Interviewer: The target is a plasmid stabilization protein from the Bacteroidota/Chlorobiota group.

Target sequence: MKEVQWTETAKKTLQETSDFILELWNSNVNDGFVEQLEYRINQLQNNPELGTAFQNTQIRKLVIHKTVSLFYTNTPKYIKLLVIWDNRQNSDKLLDKLTDANKR

Starting minibinder: MSKKEEAKEILKEILEKGMSLEEIKKLVKELGKEMADKIFEEAMDVLEEYGENGATIKEQKILDNAIEVAQDAVYQ

Computed backbone of the complex, before any changes:
């Protein structure tokens, strides 16, 4: 299985997404989200090309849950997780977060 | 045939034919947002089945293409 690297932006956006779910829903919904995220990351470790190329870049998008997607890159050594994103948010902010995450 | 059953048949055809990303985009655009939502729901169920039963790399990629396209159609 290929190793996974969590960027600081991915950790922050995961926490923000989880906080949002807990605020508007409940811990059962959040647990389901976390379980699905873990499952999809495990699939990437076995098939790094699973996500769809994003905007003709090396960044790939993988749907995690209804409105939530994971953005990542497949480097030679590891799968680099960039952003966890609710796609109802302003896409201009997404590009900024992806740029910041990919630098680190 | 219910919309759910129709979505299952459409998804089955996408997967069996091995449709390309662009073919899936064209099909989903023609089907409309309501059917895209049903296809998305069915595709997420198939994703869970692939996790339990296993699937080839090609099968998983086609499924994820369908999931991506259906989600975009619903949330644009």
């Amino acid at each position: 299985m290929k190793e996974v690297q969590w960027t600081e932006t991915a950790k922050k956006t995961l926490q923000e997404t989880s906080d949002f779910i807990l605020e508007l829903w409940n811990s059962n919904v959040n647990d389901g989200f976390v379980e699905q995220l873990e499952y999809r990351i495990n699939q990437l470790q076995n098939n790094p090309e699973l996500g769809t190329a994003f905007q003709n870049t090396q960044i790939r998008k993988l749907v995690i849950h209804k409105t939530v997607s994971l953005f990542y890159t497949n480097t030679p050594k590891y799968i680099k997780l960039l952003v966890i994103w609710d796609n109802r948010q302003n896409s201009d902010k997404l590009l900024d977060k992806l740029t910041d995450a990919n630098k680190r | 045939m219910s919309k759910k059953e129709e979505a299952k048949e459409i998804l089955k055809e996408i997967l069996e034919k091995g449709m390309s990303l662009e073919e899936i985009k064209k099909l989903v655009k023609e089907l409309g947002k309501e059917m895209a939502d049903k296809i998305f729901e069915e595709a997420m169920d198939v994703l869970e089945e692939y996790g339990e039963n296993g699937a080839t790399i090609k099968e998983q990629k086609i499924l994820d293409n369908a999931i991506e396209v259906a989600q975009d159609a619903v949330y644009q």

Designer: Nothing here is measured; structures and outcomes alike are computed predictions.

Interviewer: Would Glu41Asp + Ile57Asp in the binder help or hurt the interaction?

Designer: Help, and greatly, in the prediction. Glu41 has no stable partner, whereas the shorter Asp41 forms a salt bridge with target Lys66. Ile57 rests against target Asn47, which Asp57 only grazes, and binder Gln60 gains contact with target Leu50. The new bridge is a plausible cause, though the two replacements share the credit. Both enter the working design.

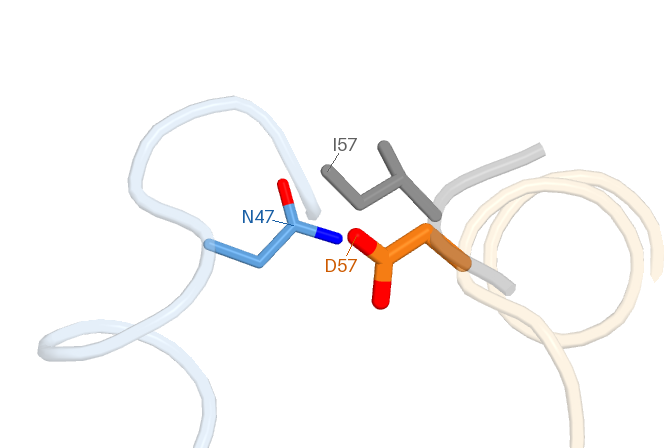
Ile57Asp beside target Asn47, with the old side chain gray, the new one orange and target residues blue. In every panel, a dashed line is a polar contact in that particular model; only those that persist from model to model count as bonds in the text.

Interviewer: Is Glu68Trp + Gln71Ala favourable or unfavourable for binding?

Designer: Strongly unfavourable, as modelled, and the binder can't be placed reliably. Glu68 lies against target Thr52 and pairs with target Lys61, while Gln71 hydrogen-bonds to the target's Lys61, Ser69, Asn87 and Lys66 backbone. Tryptophan trades charge for bulk, and alanine can't make those bonds. Either could be responsible, and neither is kept.

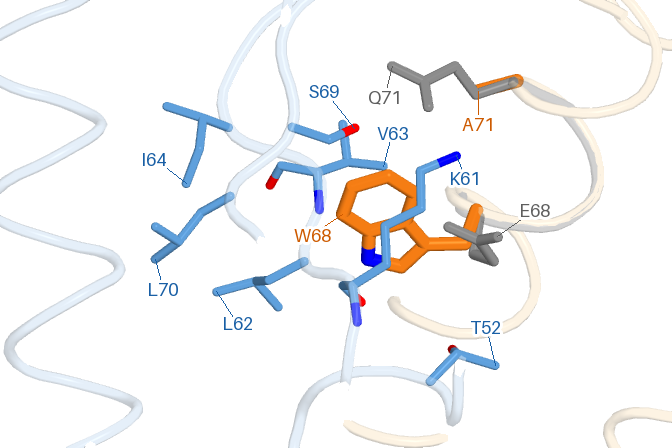
Glu68Trp + Gln71Ala laid onto the earlier pose, near target Thr52, Lys61, Val63 and Ser69.

Interviewer: Is Asp41Asn + Asp72Lys harmful or helpful?

Designer: Very harmful, the prediction suggests, with no dependable bound arrangement. Asp41 and Asp72 form salt bridges with target Lys66 and Lys61, respectively. Neutralizing one acid and reversing the other's charge probably spoils the match to this positive patch.

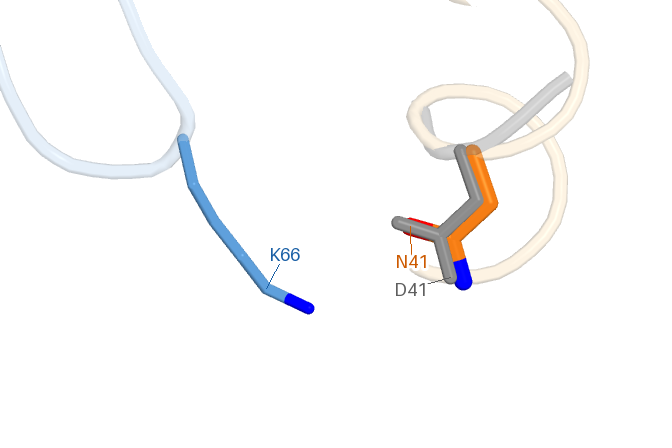
Asp41Asn laid onto the earlier pose, beside target Lys66.

Interviewer: Were the binder to carry Gly51Ala, how would it fare against the working design?

Designer: Likely on par, by the prediction. Gly51, in the binder's third helix, hardly reaches target Tyr39. Alanine's methyl group lets it rest against that tyrosine, but the extra contact brings no evident benefit, so glycine stays.

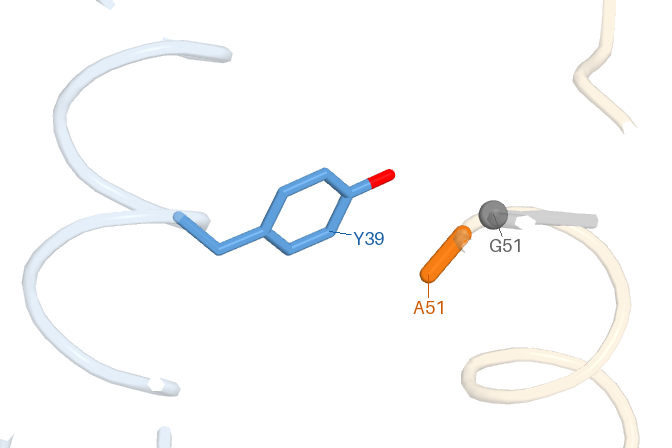
Gly51Ala beside target Tyr39.

Interviewer: Would swapping the working design for the Met44Tyr + Glu68Trp variant improve it?

Designer: No, a large predicted setback, and its placement is uncertain. Met44 only brushes target Gln36 and Ile64, while Glu68 contacts target Thr52 and Lys61. Both variants carrying Trp68 fare badly, suggesting that its ring is too big there, but each includes another replacement that could be to blame.

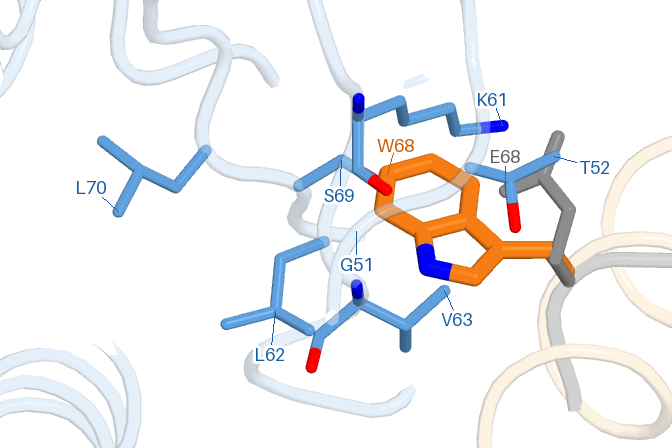
Glu68Trp laid onto the earlier pose, among target Thr52, Lys61, Leu62 and Val63.

Interviewer: Would Phe40Thr + Gln60Glu help or hurt?

Designer: Hurt badly, according to the prediction, which yields no convincing complex. Binder Phe40 lies against target Val63 and Lys66, and binder Gln60 hydrogen-bonds to target Gln43 while touching target Leu50. Threonine offers much less nonpolar surface, and glutamate puts a charge beside a leucine. This trial can't separate those possible costs.

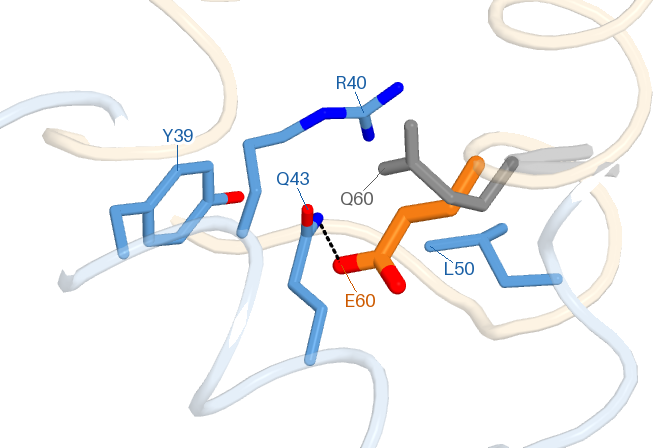
Gln60Glu with target Tyr39, Arg40, Gln43 and Leu50.

Interviewer: Tell me whether Gln71Tyr is favourable or unfavourable.

Designer: Highly unfavourable in the model, and here a single replacement is responsible. Glutamine's amide both donates and accepts hydrogen bonds, which suits the polar site around target Lys61, Ser69 and Asn87. A rigid ring with a distant hydroxyl presumably can't reproduce that geometry, though the variant's own contacts are too uncertain to describe.

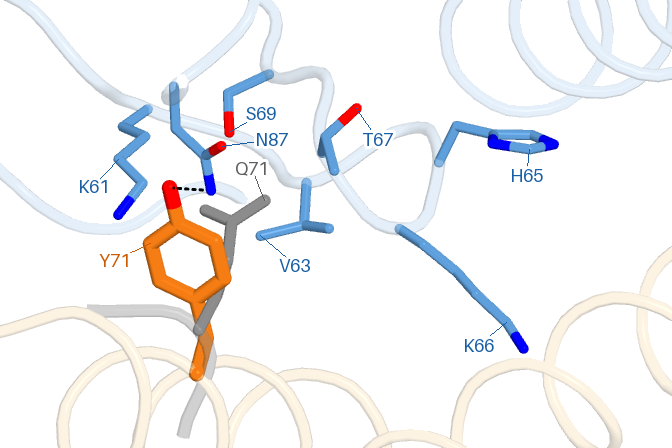
Gln71Tyr among target Lys61, Val63, Lys66, Ser69 and Asn87.

Interviewer: Is Asp41Trp harmful or helpful?

Designer: Severely harmful, apparently, with no trustworthy fit predicted. Tryptophan can't replace aspartate's salt bridge to target Lys66, and it needs far more room. Whether lost charge or added bulk matters more is unclear. The working design keeps Asp41.

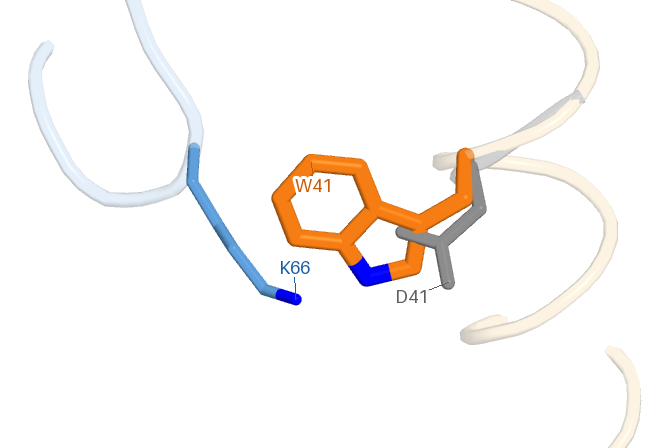
Asp41Trp laid onto the earlier pose, next to target Lys66.

Interviewer: How would a binder carrying Asp57Thr + Gln71Phe compare with the working design?

Designer: It is expected to be worse. Thr57, like the aspartate, scarcely meets target Asn47. Phe71 sits against target Lys61, Val63, Lys66, Thr67 and Asn87, but glutamine's hydrogen bonds are gone. My inference is that filling this polar site doesn't make up for them, although Thr57 may contribute to the decline.

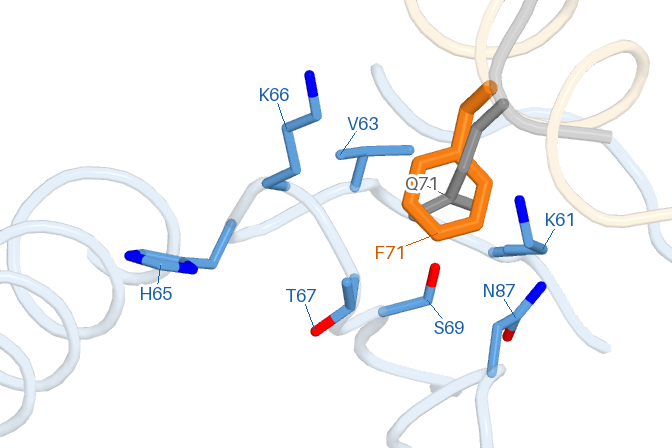
Gln71Phe among target Lys61, Val63, Lys66, Thr67 and Asn87.

Interviewer: Would switching to Asp64Val + Gln71Tyr be an improvement?

Designer: No, a major computed setback, with no reliable docking position. Binder Asp64 forms a salt bridge with target Arg40 and touches target Leu50, and valine can't supply that charge. But tyrosine in place of the hydrogen-bonding Gln71 is already very damaging alone, so this says little about valine.

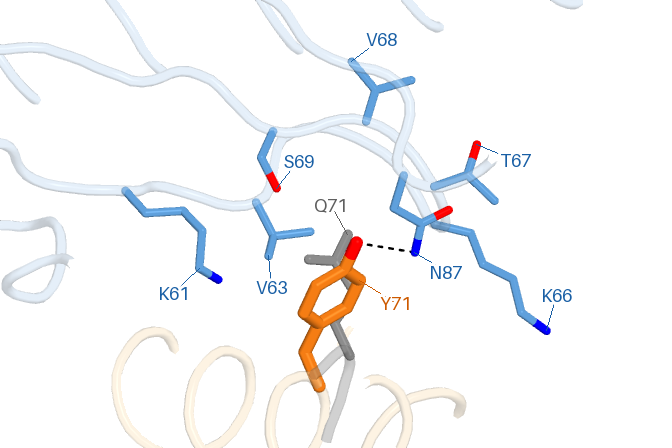
Gln71Tyr with target Lys61, Val63, Thr67, Ser69 and Asn87.

Interviewer: Would Gly51Tyr + Asn65Tyr help or hurt the interaction?

Designer: Hurt, by a wide predicted margin. Tyr51 leans on target Tyr39, which glycine only skims, and binder position 65 has just a glancing contact with target Thr52 before and after. These contacts don't explain the drop. Neither tyrosine is kept.

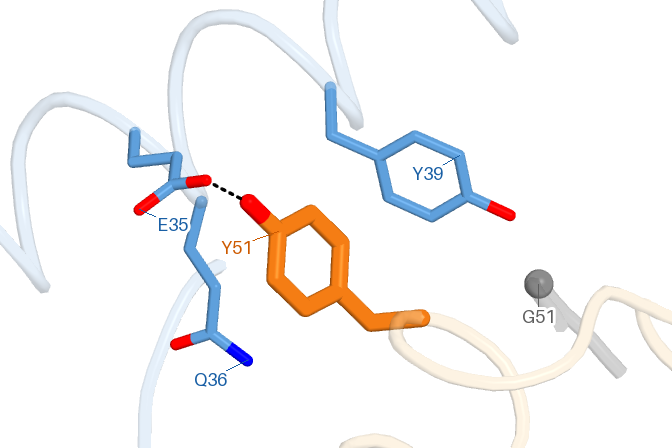
Gly51Tyr near target Glu35, Gln36 and Tyr39.

Interviewer: Is Gln60Trp + Lys61Met in the binder favourable or unfavourable?

Designer: Very unfavourable, as computed, leaving the binding arrangement unresolved. The binder's Lys61 hydrogen-bonds to the backbone of target Glu49, Leu50 and Gly51, despite the like charge of nearby target Arg60. Methionine removes that repulsion but can't donate those bonds, while tryptophan replaces the amide that bonds to target Gln43. Either loss could matter.

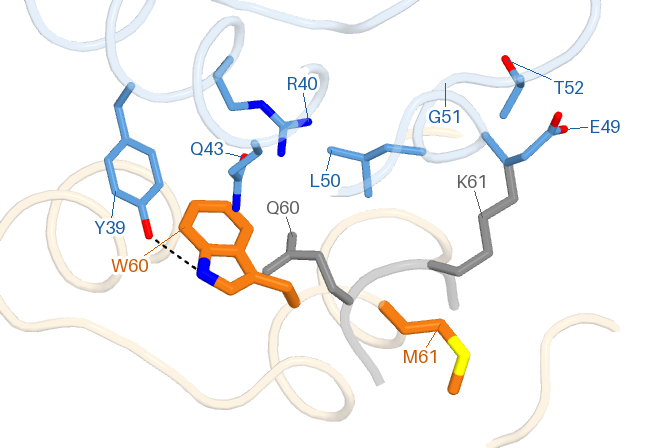
Gln60Trp + Lys61Met with target Gln43, Glu49, Leu50 and Gly51.

Interviewer: Is Glu68Ser harmful or helpful?

Designer: Very helpful, the prediction indicates. Glutamate's salt bridge to target Lys61 disappears, but serine keeps the contact with target Thr52 and hydrogen-bonds to that lysine, with a backbone hydrogen bond as well. A small polar side chain may let the binder's fourth helix settle more comfortably against the target strand. Ser68 joins Asp41 and Asp57 in the working design.

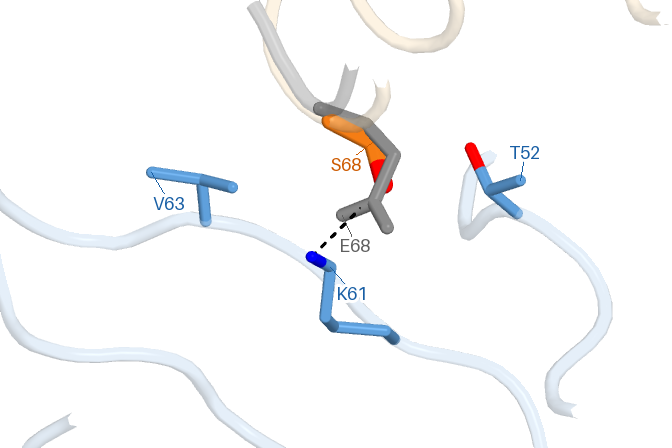
Glu68Ser beside target Thr52, Lys61 and Val63.

Interviewer: Were that design to carry Ser68Leu + Tyr75Gln, how would it fare?

Designer: Likely far worse, on the model's account. Leu68 touches target Thr52, Lys61 and Val63 without serine's hydrogen bonds, and binder Gln71 loses its bond to target Lys61. Gln75 retains tyrosine's contact with target Asn87 but not with Thr67. Binder Leu47 and Gly51 gain contacts with target Tyr39, evidently too little to compensate. Leucine may disturb the polar network, but its effect isn't isolated.

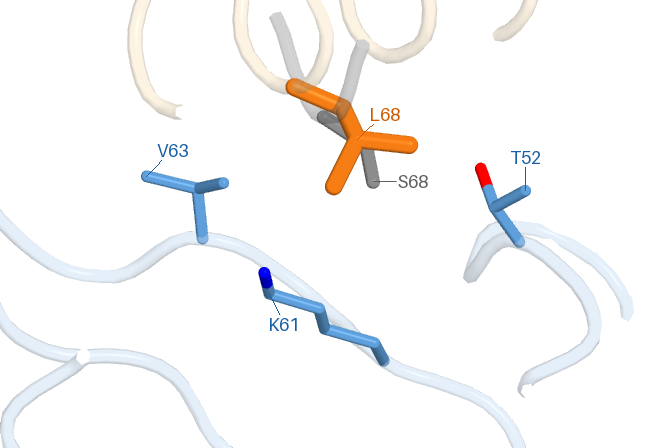
Ser68Leu beside target Thr52, Lys61 and Val63.

Interviewer: Would trading the working design for the Phe40Leu + Ile67Leu variant improve matters?

Designer: Yes, a predicted improvement. Leu40 keeps phenylalanine's contact with target Lys66 but leaves target Val63, which Leu67 covers as isoleucine does. Binder Met44 now meets target His65 and binder Tyr75 reaches target Arg88, although Ser68 loses a hydrogen bond to target Lys61. The reshaped nonpolar pair may seat the helices better. Both leucines carry forward, with neither credited alone.

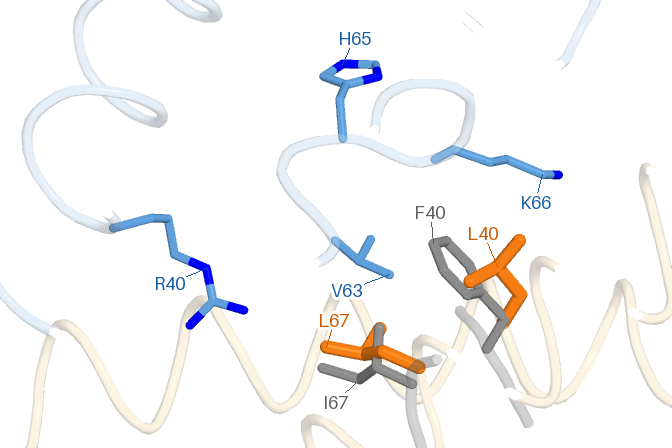
Phe40Leu + Ile67Leu with target Arg40, Val63, His65 and Lys66.

Interviewer: Would Gly51Leu + Leu67Tyr help or hurt?

Designer: Hurt, in the prediction. Leu51 makes fuller contact with target Tyr39 than glycine does, and Tyr67 still lies on target Val63. However, binder Met44 parts from target His65, and binder Ser68 from target Thr52. Added bulk at either position may shift the binder, and the working design stays unchanged.

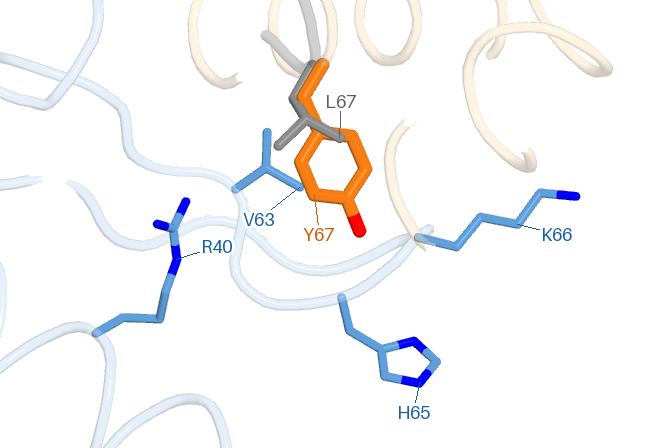
Leu67Tyr with target Arg40, Val63, His65 and Lys66.

Interviewer: Would you call Tyr75Ser favourable or unfavourable?

Designer: Neither; the predicted effect looks neutral. Tyr75, near the binder's end, spreads over target Thr67, Asn87 and Arg88. Serine instead hydrogen-bonds to that asparagine, while binder Gln71 loses its own bond to it. The ring seems dispensable despite its contacts, but with nothing gained, Tyr75 remains.

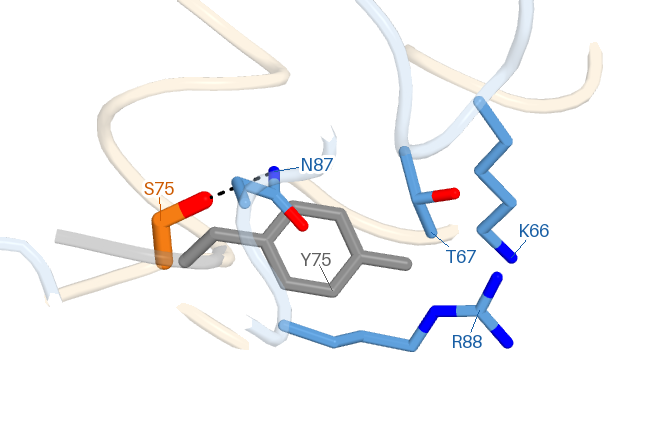
Tyr75Ser near target Lys66, Thr67, Asn87 and Arg88.

Interviewer: Is Gln71Asn harmful or helpful?

Designer: Very harmful, as modelled. Asn71 still touches target Val63 and bonds to the target's Lys61 and Lys66 backbone, but loses the bonds to its Ser69, Asn87 and His65 backbone. Binder Tyr75 also comes away from target Thr67 and Arg88. The amide is the same on a chain one carbon shorter, so reach appears to matter as well as chemistry.

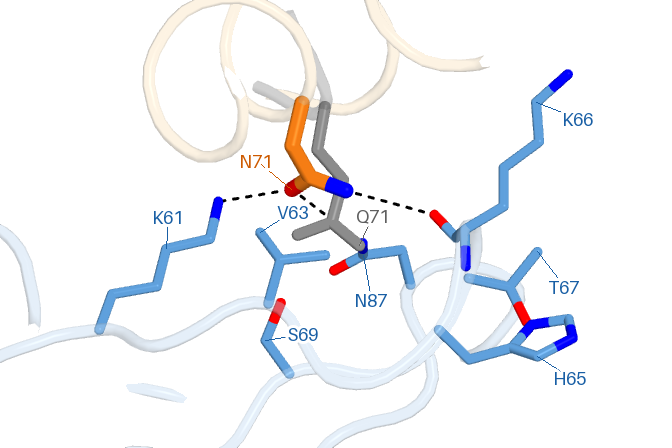
Gln71Asn among target Lys61, His65, Lys66, Ser69 and Asn87.

Interviewer: With Asp64Asn + Ser68Asp, how would the binder fare relative to the working design?

Designer: It is predicted to be about level. Asn64 trades the salt bridge with target Arg40 for hydrogen bonds to the target's Arg40, Thr52 and backbone at Lys61 and Val63, and touches target Leu62 instead of Leu50. Asp68 stays against target Thr52 and adds a salt bridge to target Lys61. Binder Asp57 gains contact with target Asn47, while binder Gln60 leaves target Leu50. The gains and losses may cancel, and the pair isn't adopted.

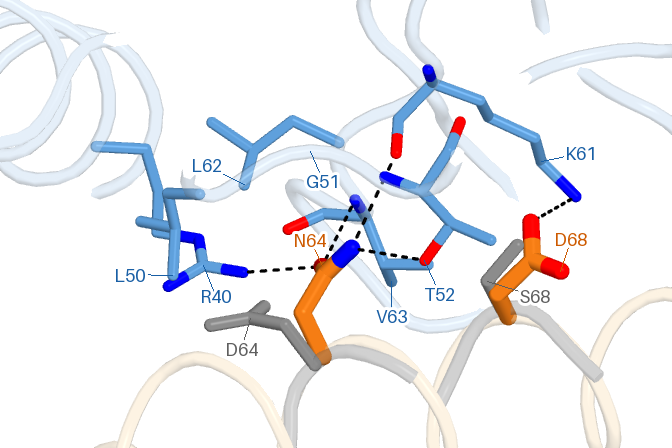
Asp64Asn + Ser68Asp with target Arg40, Leu50, Thr52, Lys61, Leu62 and Val63.

Interviewer: Which design comes out best overall?

Designer: The one carrying Phe40Leu + Glu41Asp + Ile57Asp + Ile67Leu + Glu68Ser. It is predicted to be far better than the start, with a confidently modelled interface.

Its sequence: MSKKEEAKEILKEILEKGMSLEEIKKLVKELGKEMADKILDEAMDVLEEYGENGATDKEQKILDNALSVAQDAVYQ

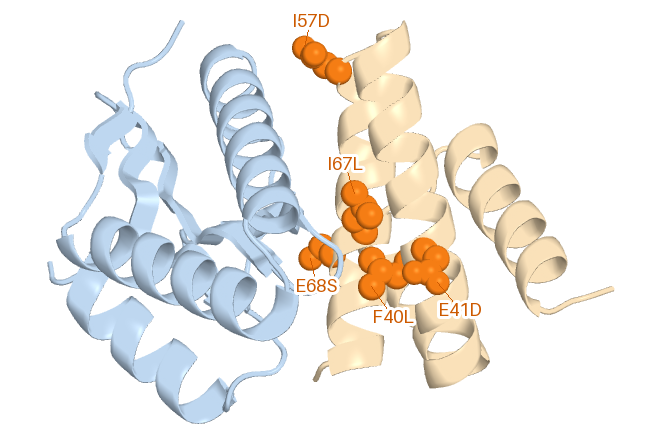
The whole final complex, with the target pale blue, the binder pale orange and side chains that differ from the start as orange spheres.

Interviewer: What does this target want from a binder?

Designer: The predictions favor precisely placed polar groups along the binder's fourth helix. The clearest case is Gln71, which reaches target Lys61, Ser69, Asn87 and the nearby backbone; variants with shorter or aromatic residues there all do worse. Binder position 68 prefers something small and polar. Serine far outdoes glutamate, and aspartate is tolerated alongside Asn64.

They also favor acids facing the target's lysines: binder Asp37 and Asp41 at target Lys66, and binder Asp72 at target Lys61. Binder Asp64 pairs with target Arg40, binder Gln60 bonds to target Gln43, and binder Lys61 holds the target backbone from Glu49 to Gly51. Leucines at binder positions 40 and 67 suit the surface around target Lys66 and Val63. Apart from Asp41, these preferences rest on paired replacements or on contacts alone, so they are less certain.

Binder position 51 tolerates alanine and position 75 tolerates serine. The predictions argue against tryptophan at binder position 41 and, more tentatively, against bulky residues at 51, 67 and 68 or a positive charge at 72. Above all, they favor keeping Gln71's hydrogen bonds over adding nonpolar contact.